# Fitting a minibinder to a phosphatidylserine decarboxylase

Our starting design is a helical minibinder of 77 residues, set against phosphatidylserine decarboxylase from Bacteroidota.

Target sequence: MAVYIYDRKTKKTIEENAFKVDGLIFLYKTLAGKLLTNLVLKRRFVSTAYGRVMKGKKSLKQIPKFIKHYDIDVSEIKRPLNSFVSFNDFFIRELKPSARPIDQTPGHLISPADSRLIIWDLNKVDQVPVKGYWYQLNDLVKDKALADEFADGWCFVYRLAPSDYHRYGYIDNGRQDRVQKIKGILHSVNRIALAETSSVMAKNYRELTVLHTENFGTVLHIEVGALFVGKVVQRQYGAYTFKRGEEKGWFEFGGSTVIQLFKKGSIVPDADIIEQSGKNTEVLVKIGEKVGAKA

Starting binder: MEKISHEEGLRRLEAAKSEEEVIEVLANFYEANKSAEELVEVALDYLDSQGIFLSPEEFVFYVSLIVILAEELKRRQ

Modelled complex:
């Protein structure tokens, strides 16, 4: 499936290619109506096996293939390539600090991650798409009172592709509350759910951090993993005082998403990001890059 | 059913003449070995030999369908 991404530096839209396997798509369509729960369980089972394989020494041969396929700039990587002990070790690689300079202007809102950013004005939409599922804010946050505080603000959705740098950081100086873990919900397989399946019945595992920021007020920061593949890792799970640009955590084993919710009137997104989001086009951003400003 | 070695599994995959035959070989390989890890390893080596790269999520998805197929074929016997 073709996806279109806007490059802010060149001001050009590029096509992001996706690989397809038509035979397996046919098999999936034949089985999907009666095997949805089984597919979820088997994806969990297979992803565990995949994770073990990718932590083993034999997975080293996957590193050069991944680099070649995604054209990864190895000059940015902090460690020598020969120092990695597995593909997983490479996947969670650190970059040199000079590769991702942090915009230090206090009133500038910065990206927490290398990603494809799309933003949603919550005054204009009731649901936002995250990892192929539509979420009402209440379902995403699982705390109605807290969700209502953000119901008319901005929702920033940062999608990390497999090739991206998978470590993410804090967008300001401030203090965080204890991280909340929100379990994924398995879709119940029955004839009614299969005939009338809604994306709200399949919720991804996610971790919520309430950030009390110096410049942007209270921000809800959410890391969304795959249903049963991928791991969210936090450097600090408890209450913690953080600095702008400090690493908050990383994702393992696949594509992931960071969501940030801002209260009405707290920030103004950059004009090009507003324009492209209105065209349903994601914008390529790097960790530390300006994406908006304090209102 | 007798286990199929990694090398024999890869040989059968490389001899397959269609995507349907590849799917069938993988399903039989899983059924013979009862090991998701061995299935993952042979599938990765096969894709490499074909110059095909799948993202982790794509790979896990398609291998999961192979496991489901293998179990369904066994149930119908």
């Amino acid at each position: 499936m073709a996806v279109y991404i806007y490059d802010r530096k060149t001001k050009k839209t590029i096509e992001e290619n996706a690989f397809k396997v038509d035979g397996l798509i046919f098999l999936y369509k034949t089985l999907a109506g009666k095997l949805l729960t089984n597919l979820v369980l088997k994806r969990r089972f297979v992803s565990t096996a995949y994770g073990r394989v990718m932590k083993g020494k034999k997975s080293l041969k996957q590193i050069p293939k991944f680099i070649k396929h995604y054209d990864i700039d190895v000059s940015e990587i902090k460690r020598p390539l020969n120092s990695f002990v597995s593909f997983n070790d490479f996947f969670i690689r650190e970059l040199k600090p000079s590769a991702r300079p942090i915009d230090q202007t206090p009133g500038h809102l910065i990206s927490p991650a290398d990603s494809r950013l799309i933003i949603w004005d919550l005054n204009k939409v009731d649901q936002v798409p995250v990892k192929g599922y539509w979420y009402q804010l209440n379902d995403l946050v699982k705390d109605k009172a807290l969700a209502d505080e953000f119901a008319d603000g901005w929702c920033f959705v940062y999608r990390l592709a497999p090739s991206d740098y998978h470590r993410y950081g804090y967008i300001d100086n401030g203090r965080q509350d204890r991280v909340q873990k929100i379990k994924g919900i398995l879709h119940s397989v029955n004839r009614i759910a299969l005939a009338e399946t809604s994306s709200v019945m399949a919720k991804n595992y996610r971790e919520l951090t309430v950030l009390h920021t110096e410049n942007f007020g209270t921000v809800l920061h959410i890391e969304v993993g795959a249903l049963f593949v991928g791991k969210v890792v936090q450097r600090q799970y408890g209450a913690y005082t953080f600095k702008r640009g400090e690493e908050k955590g990383w994702f393992e084993f696949g594509g992931s998403t960071v969501i940030q919710l801002f209260k009405k009137g707290s920030i103004v997104p950059d004009a090009d990001i507003i324009e492209q989001s209105g065209k349903n086009t994601e914008v390529l951003v790097k960790i530390g890059e300006k994406v908006g400003a304090k209102a | 059913m007798e286990k199929i070695s990694h090398e024999e599994g890869l040989r059968r995959l490389e001899a397959a003449k269609s995507e349907e035959e590849v799917i069938e070989v993988l399903a039989n390989f899983y059924e013979a070995n009862k090991s998701a890890e061995e299935l993952v390893e042979v599938a990765l080596d096969y894709l490499d030999s074909q110059g095909i790269f799948l993202s982790p999520e794509e790979f896990v998805f398609y291998v999961s369908l192979i496991v489901i197929l293998a179990e369904e074929l066994k149930r119908r016997q």

The binder lays its third and fourth helices across a largely helical surface. Helix 3 runs along the target's Ala49, Tyr50 and Val53 and pairs its acidic side chains with Arg52, Lys61 and Lys65. The loop that follows reaches the target's Phe19, Phe66, His69 and Tyr70, while helix 4 stretches from the target's Tyr50 toward a stretch rich in leucines.

Every structure and binding effect here is computed, and none has been measured. Each mutant is compared with the template, meaning the best design so far, and swaps always refer to binder residues.

## Helix 3 and the loop after it

Is Val40→Ile predicted to improve on the starting design? Yes, it is an improvement. Val40, in helix 3, rests on the target's Tyr50 and Val53. Isoleucine keeps both and also reaches Ala49, so its extra carbon probably fills out this hydrophobic patch. The mutant becomes the template.

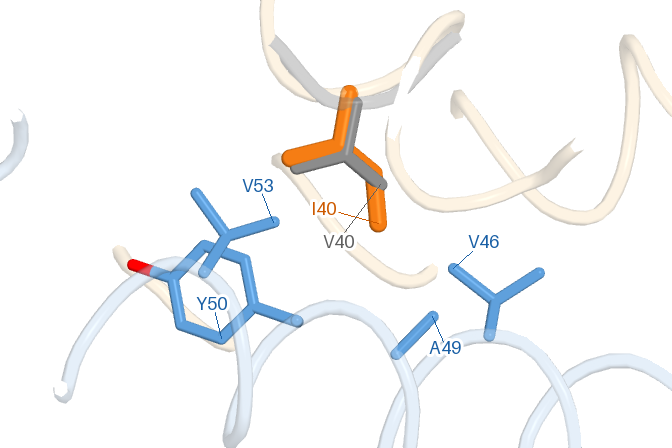
Val40→Ile beside the target's Ala49, Tyr50 and Val53, with the old side chain in gray, the new one in orange and target residues in blue. Here and below, any dashes link polar atoms that lie close in one sampled model; only those that persist from model to model count as bonds in the text.

What is the predicted effect of Phe53→Asp? It is unfavourable, and binding suffers. The loop's phenylalanine lies against the target's Lys65, Phe66, His69 and Tyr70. Aspartate touches only His69, and its hydrogen bond there seems a poor trade for broad contact with an aromatic cluster. Phe53 stays.

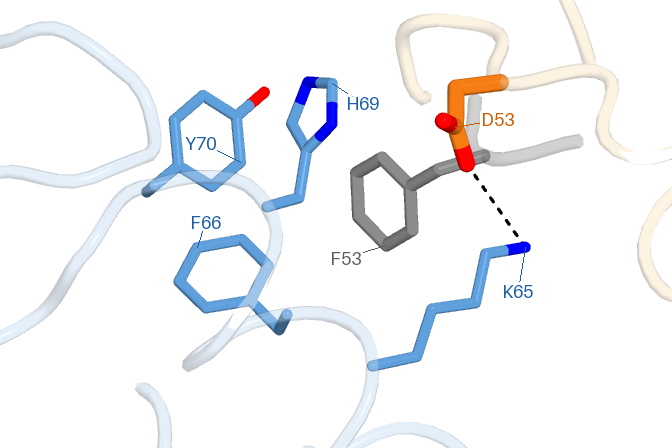
Phe53→Asp with the target's Lys65, Phe66, His69 and Tyr70.

Do Ala36→Ile and Phe53→Ile together leave the predicted affinity intact? No, it drops. In helix 3, position 36 shifts from the target's Phe45 to Val46 and Ala49, while Ile53 holds on to His69 alone. A short, branched side chain may be unable to span the aromatic cluster, though either swap could be responsible. Neither is kept.

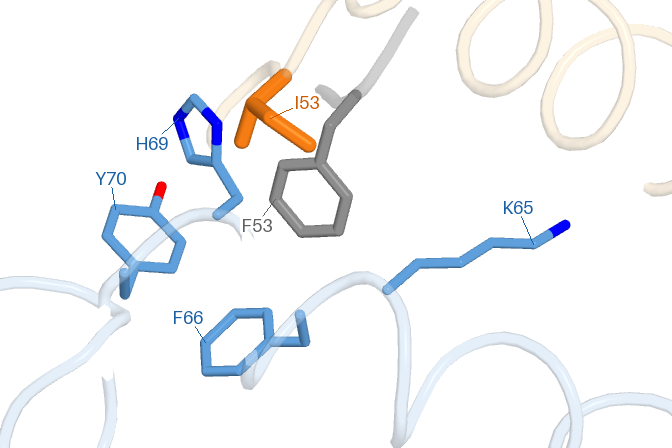
Phe53→Ile with the target's Lys65, Phe66, His69 and Tyr70.

## Around the loop and along helix 4

How does the computed favourability of binding respond to Pro56→Ser with Glu58→Lys? It is about the same. Near the start of helix 4, serine keeps proline's contact with the target's Tyr50 and adds a hydrogen bond to the backbone of Phe253. Glu58 only grazes the target's Phe19, and lysine finds no lasting partner. The small serine appears to fit, but the template stands.

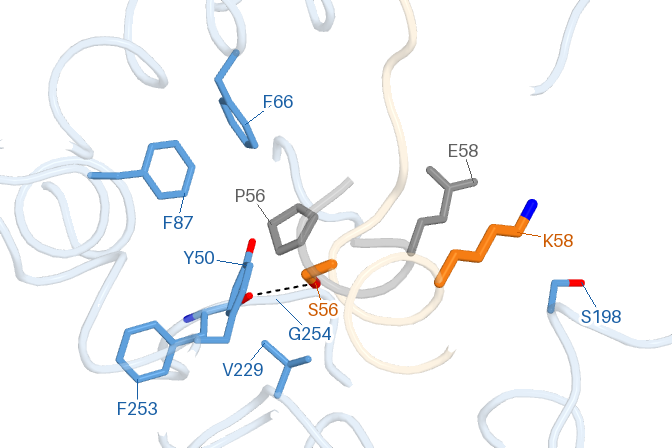
Pro56→Ser and Glu58→Lys, with target residues including Tyr50, Val229, Phe253 and Gly254.

If we introduce Asp48→Gln, does predicted binding go down? No, it holds steady. Asp48, in helix 3, forms a salt bridge with the target's Lys65. Glutamine gives that up but still leans on the lysine and hydrogen-bonds to Gln62, suggesting that a neutral polar group can serve here. The template is unchanged.

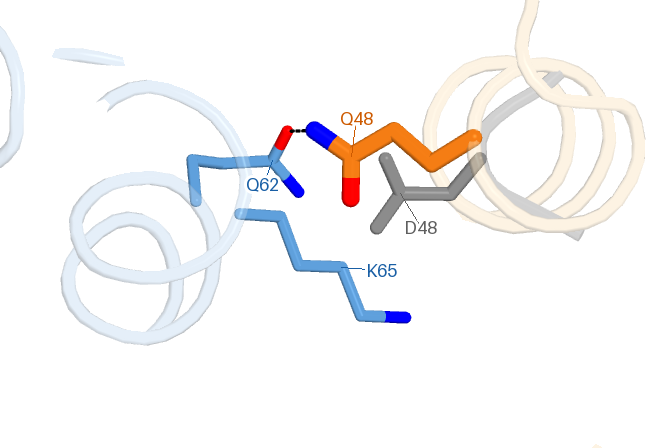
Asp48→Gln near the target's Gln62 and Lys65, with the old binder laid onto the new pose.

Is Phe53→Met expected to beat the template? No, the two are roughly equal. Methionine loses the target's Phe66 but keeps Lys65, His69 and Tyr70. Its long, flexible, nonpolar chain seems to cover much of what the ring covers, which aspartate and isoleucine do not. With nothing gained, Phe53 remains.

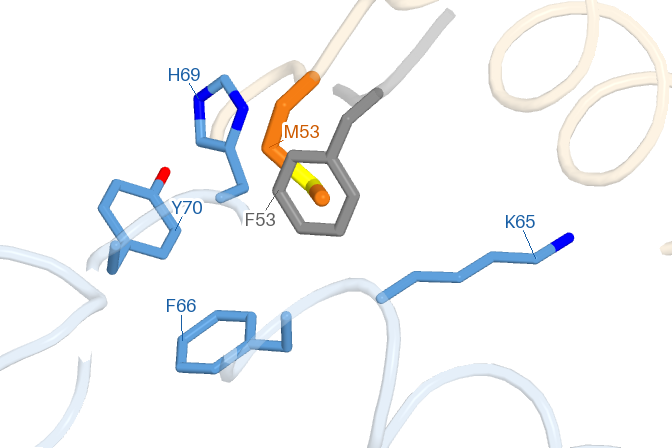
Phe53→Met with the target's Lys65, Phe66, His69 and Tyr70.

How would we characterise the modelled effect of Tyr62→Ile? It is neutral. From helix 4, tyrosine touches the target's Phe19, Val21, Leu24 and Ile25, whereas isoleucine just brushes Leu24. Nearby contacts rearrange, with the binder's Glu20 and Ile23 picking up the target's Phe26, but the contacts do not clearly explain why the loss costs so little. The template keeps Tyr62.

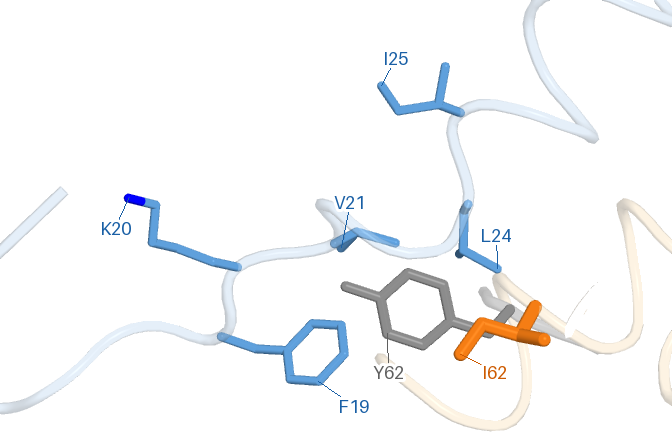
Tyr62→Ile with the target's Phe19, Val21, Leu24 and Ile25.

## Across both helices

Does the predicted affinity survive Ile40→Val with Leu65→Gly intact? No, it falls. Returning to valine gives up the target's Ala49. In helix 4, Leu65 sits on the target's Leu24 and Tyr28, and glycine leaves only faint contact with Leu27 and Leu31. Valine has already fared worse than isoleucine, and glycine, which removes a side chain and tends to loosen helices, may add to the cost. Both swaps are dropped.

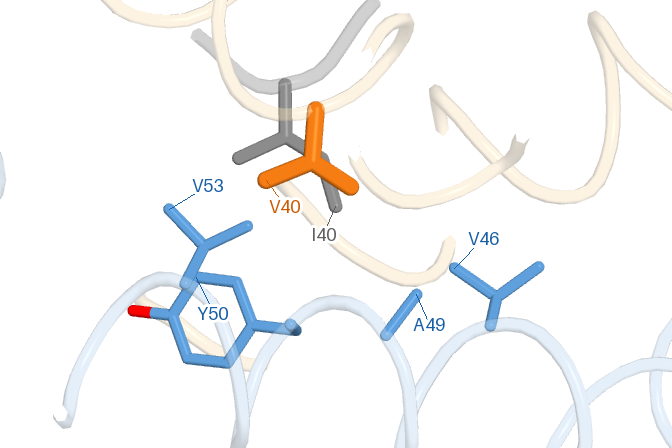
Ile40→Val with the target's Val46, Ala49, Tyr50 and Val53.

What happens to the computed favourability of binding with Asp48→Ser and Glu57→Asp? It goes up. Serine replaces the salt bridge to the target's Lys65 with hydrogen bonds to Lys65 and Gln62. Early in helix 4, position 57 trades a salt bridge with the target's Arg43 for a hydrogen bond to the backbone of Val229. The binder's Asp45 also gains contact with the target's Lys61 and Gln62. Shorter side chains may let the surfaces settle together, though neither swap can take the credit alone. Both enter the template.

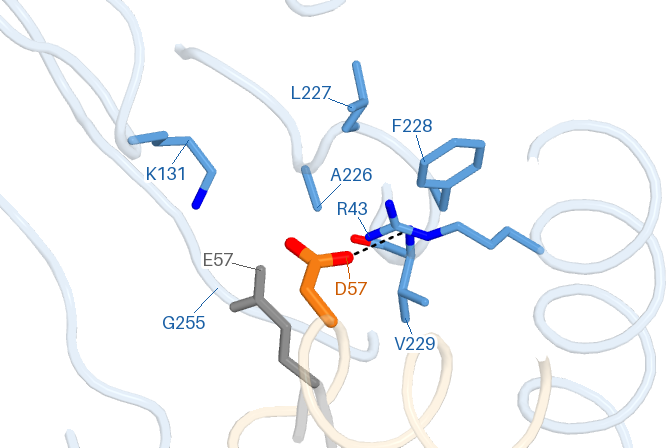
Glu57→Asp with target residues including Arg43, Ala226, Phe228 and Val229.

If we make Glu41→Tyr and Val60→Tyr, does predicted binding go down? Yes, it drops sharply. In helix 3, Tyr41 still touches the target's Val53 and Lys58 but cannot form glutamate's salt bridge with that lysine. In helix 4, Val60 nestles among the target's Arg43, Val46, Ser47, Tyr50 and Val229, and tyrosine retains just Ser47 and Tyr50. The ring is plausibly too large for this spot, though the lost charge may matter too. The template stays as it is.

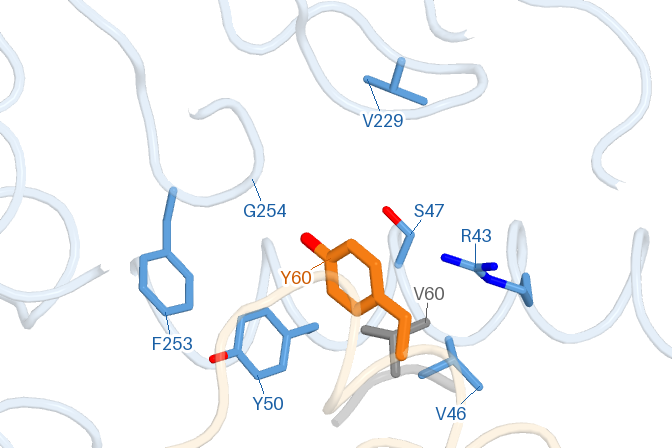
Val60→Tyr with the target's Arg43, Val46, Ser47, Tyr50 and Val229.

## The loop and its flanking helices

Does Phe53→Tyr come out ahead of the template in the predictions? No, it is a step backward. Tyrosine adds only a hydroxyl, yet of the target's Lys65, Phe66, His69 and Tyr70 it keeps just His69. Perhaps the polar tip prevents the ring from seating. Since methionine is tolerated, nonpolar reach seems to matter more than aromaticity. Phe53 is retained.

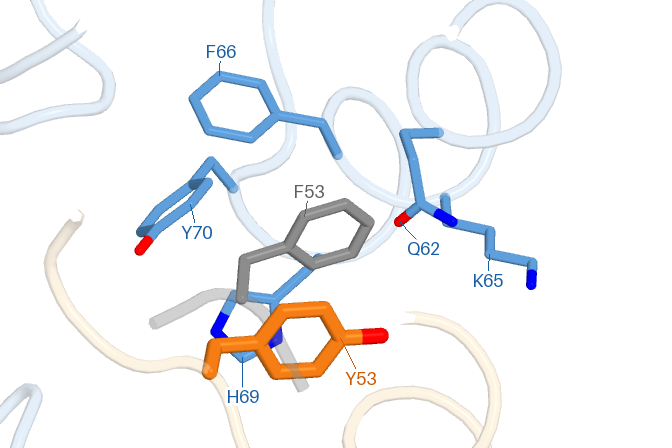
Phe53→Tyr with the target's Lys65, Phe66, His69 and Tyr70.

What effect are Asp57→His and Val63→Ile expected to have? An unfavourable one. Histidine loses the hydrogen bond to the backbone of the target's Val229 and only skims Arg43, Leu227 and Val229. Further along helix 4, Ile63 touches the target's Val46 just as valine does. The missing bond is a reasonable suspect, but the binder's Ser64 and Ile68 lose contacts too, and extra bulk at 63 could contribute. Neither swap carries forward.

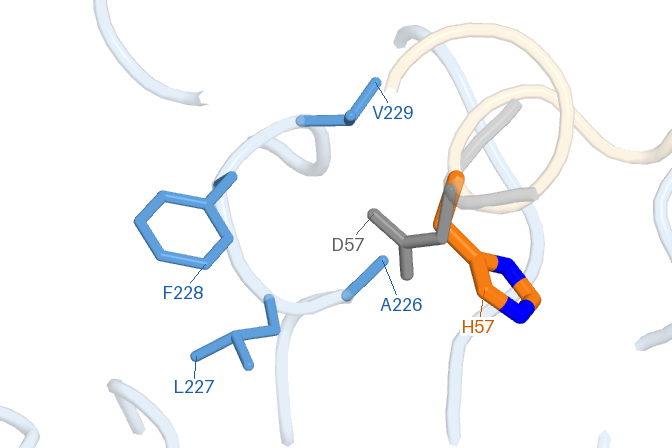
Asp57→His with the target's Ala226, Leu227, Phe228 and Val229.

Do Ile40→Met and Leu44→Thr leave the modelled affinity intact? No, it drops steeply. Methionine keeps the target's Ala49 and Tyr50 but exchanges Val53 for Val46. One turn along helix 3, Leu44 lightly touches the target's Val53, Met54 and Gln62, and threonine meets only Gln62. Together the swaps may uncover the hydrophobic surface around the target's Val53, although their shares cannot be separated. The template keeps Ile40 and Leu44.

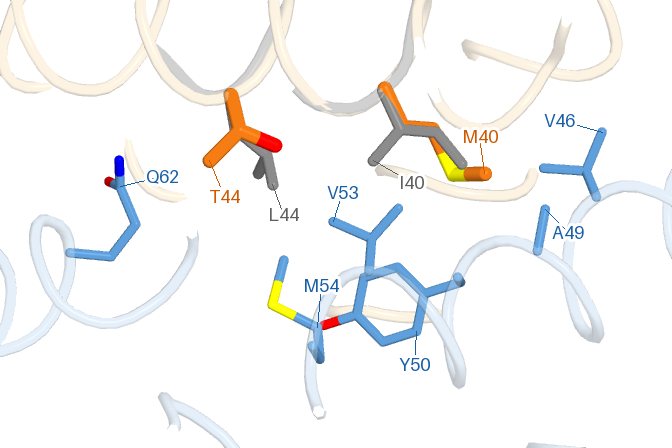
Ile40→Met and Leu44→Thr with target residues including Ala49, Tyr50, Val53, Met54 and Gln62.

## Helix 1 and the ends of helix 4

How is the predicted favourability of binding affected by Glu14→Gln? It is essentially unaffected. This position is in helix 1, and neither side chain makes lasting contact with the target, so its charge probably matters little to the interface. Glu14 stays.

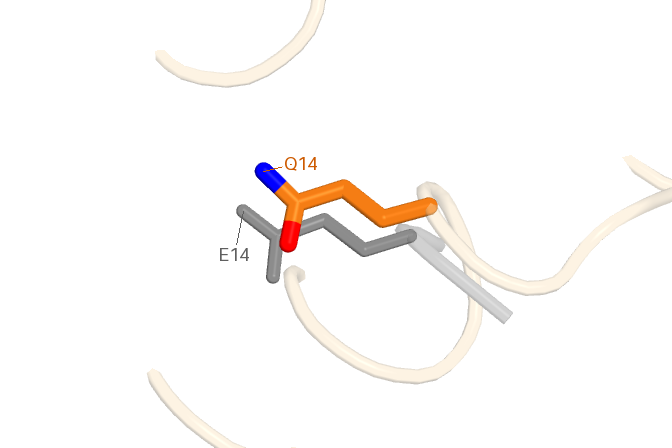
Glu14→Gln, with no target residue near enough to be drawn.

If we introduce Phe59→Leu and Glu71→Pro, does predicted binding go down? No, it goes up. Leucine rests on the target's Tyr50 as phenylalanine does. Proline, late in helix 4, gives up a salt bridge with the target's Lys42 and makes no steady contact of its own. Elsewhere, the binder's Leu69 and Glu72 gain the target's Leu31, and its Phe61 gains Ala195. Proline often bends a helix, so the end may be repositioned, but the swapped residues' own contacts do not explain the gain. The pair joins the template.

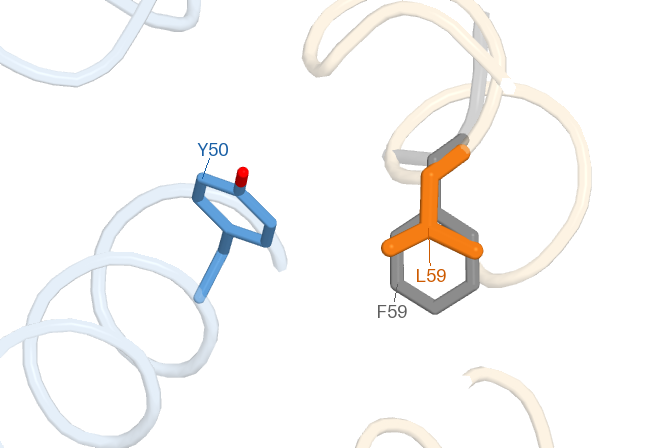
Phe59→Leu beside the target's Tyr50.

Is Pro56→Asp predicted to improve on the template? No, it is a large step backward. In this template, proline tucks among the target's Tyr50, Pro162, Val229, Phe253 and Gly254. Aspartate hydrogen-bonds to Tyr50 and the backbone of Gly254 but loses Pro162 and Val229. Neutral serine was tolerated in an earlier paired mutant, so the likely trouble is burying a charge in a mostly nonpolar pocket. Pro56 stays.

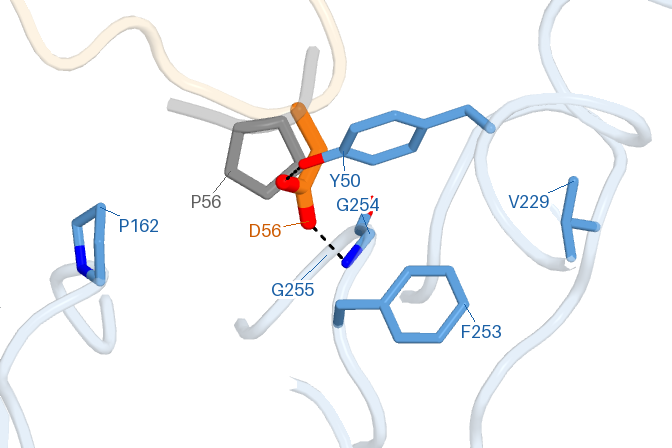
Pro56→Asp with the target's Tyr50, Pro162, Val229, Phe253 and Gly254.

## The whole interface

The best design overall carries Val40→Ile, Asp48→Ser, Glu57→Asp, Phe59→Leu and Glu71→Pro. It is predicted to bind far better than the starting design, and its interface is modelled with confidence.

Final binder: MEKISHEEGLRRLEAAKSEEEVIEVLANFYEANKSAEELIEVALDYLSSQGIFLSPDELVFYVSLIVILAPELKRRQ

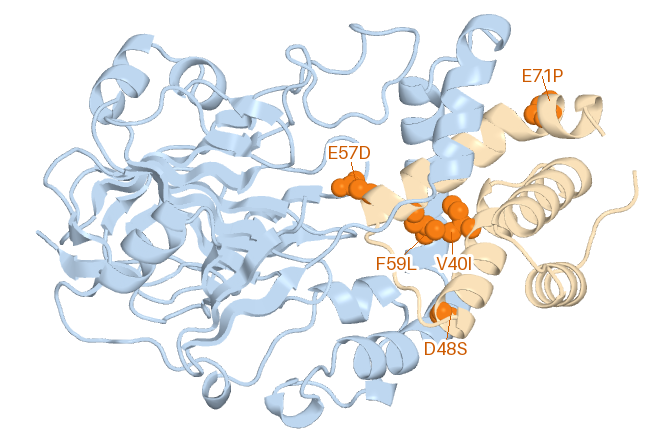
The final complex, with the target in pale blue, the binder in pale orange and the side chains that differ from the start as orange spheres.

The predictions favor well-fitted nonpolar side chains around the target's Tyr50. On the binder, that means isoleucine at 40, proline at 56 and, on evidence from paired swaps, leucine at 44 and a compact valine at 60. Position 53 needs phenylalanine or methionine to reach across to the target's Tyr70. Helix 4 also covers the target's Leu24 and Tyr28 with Leu65, though the nearby Tyr62 appears replaceable.

At the polar positions, the predictions favor serine at 48 together with aspartate at 57, even though Asp57's hydrogen bond is not a steady feature of the final model. They also favor Leu59 with Pro71, again only as a pair. The binder's salt bridges from 48, 57 and 71 seem dispensable, while those from 37, 41 and 45 to the target's Arg52, Lys58 and Lys61 remain.

The clearest things to avoid are aspartate at 56 and aspartate or tyrosine at 53. Isoleucine at 36 or 53, tyrosine at 41 or 60, methionine at 40, threonine at 44, histidine at 57, isoleucine at 63 and glycine at 65 also deserve caution, as each appears only in a pair predicted to weaken binding.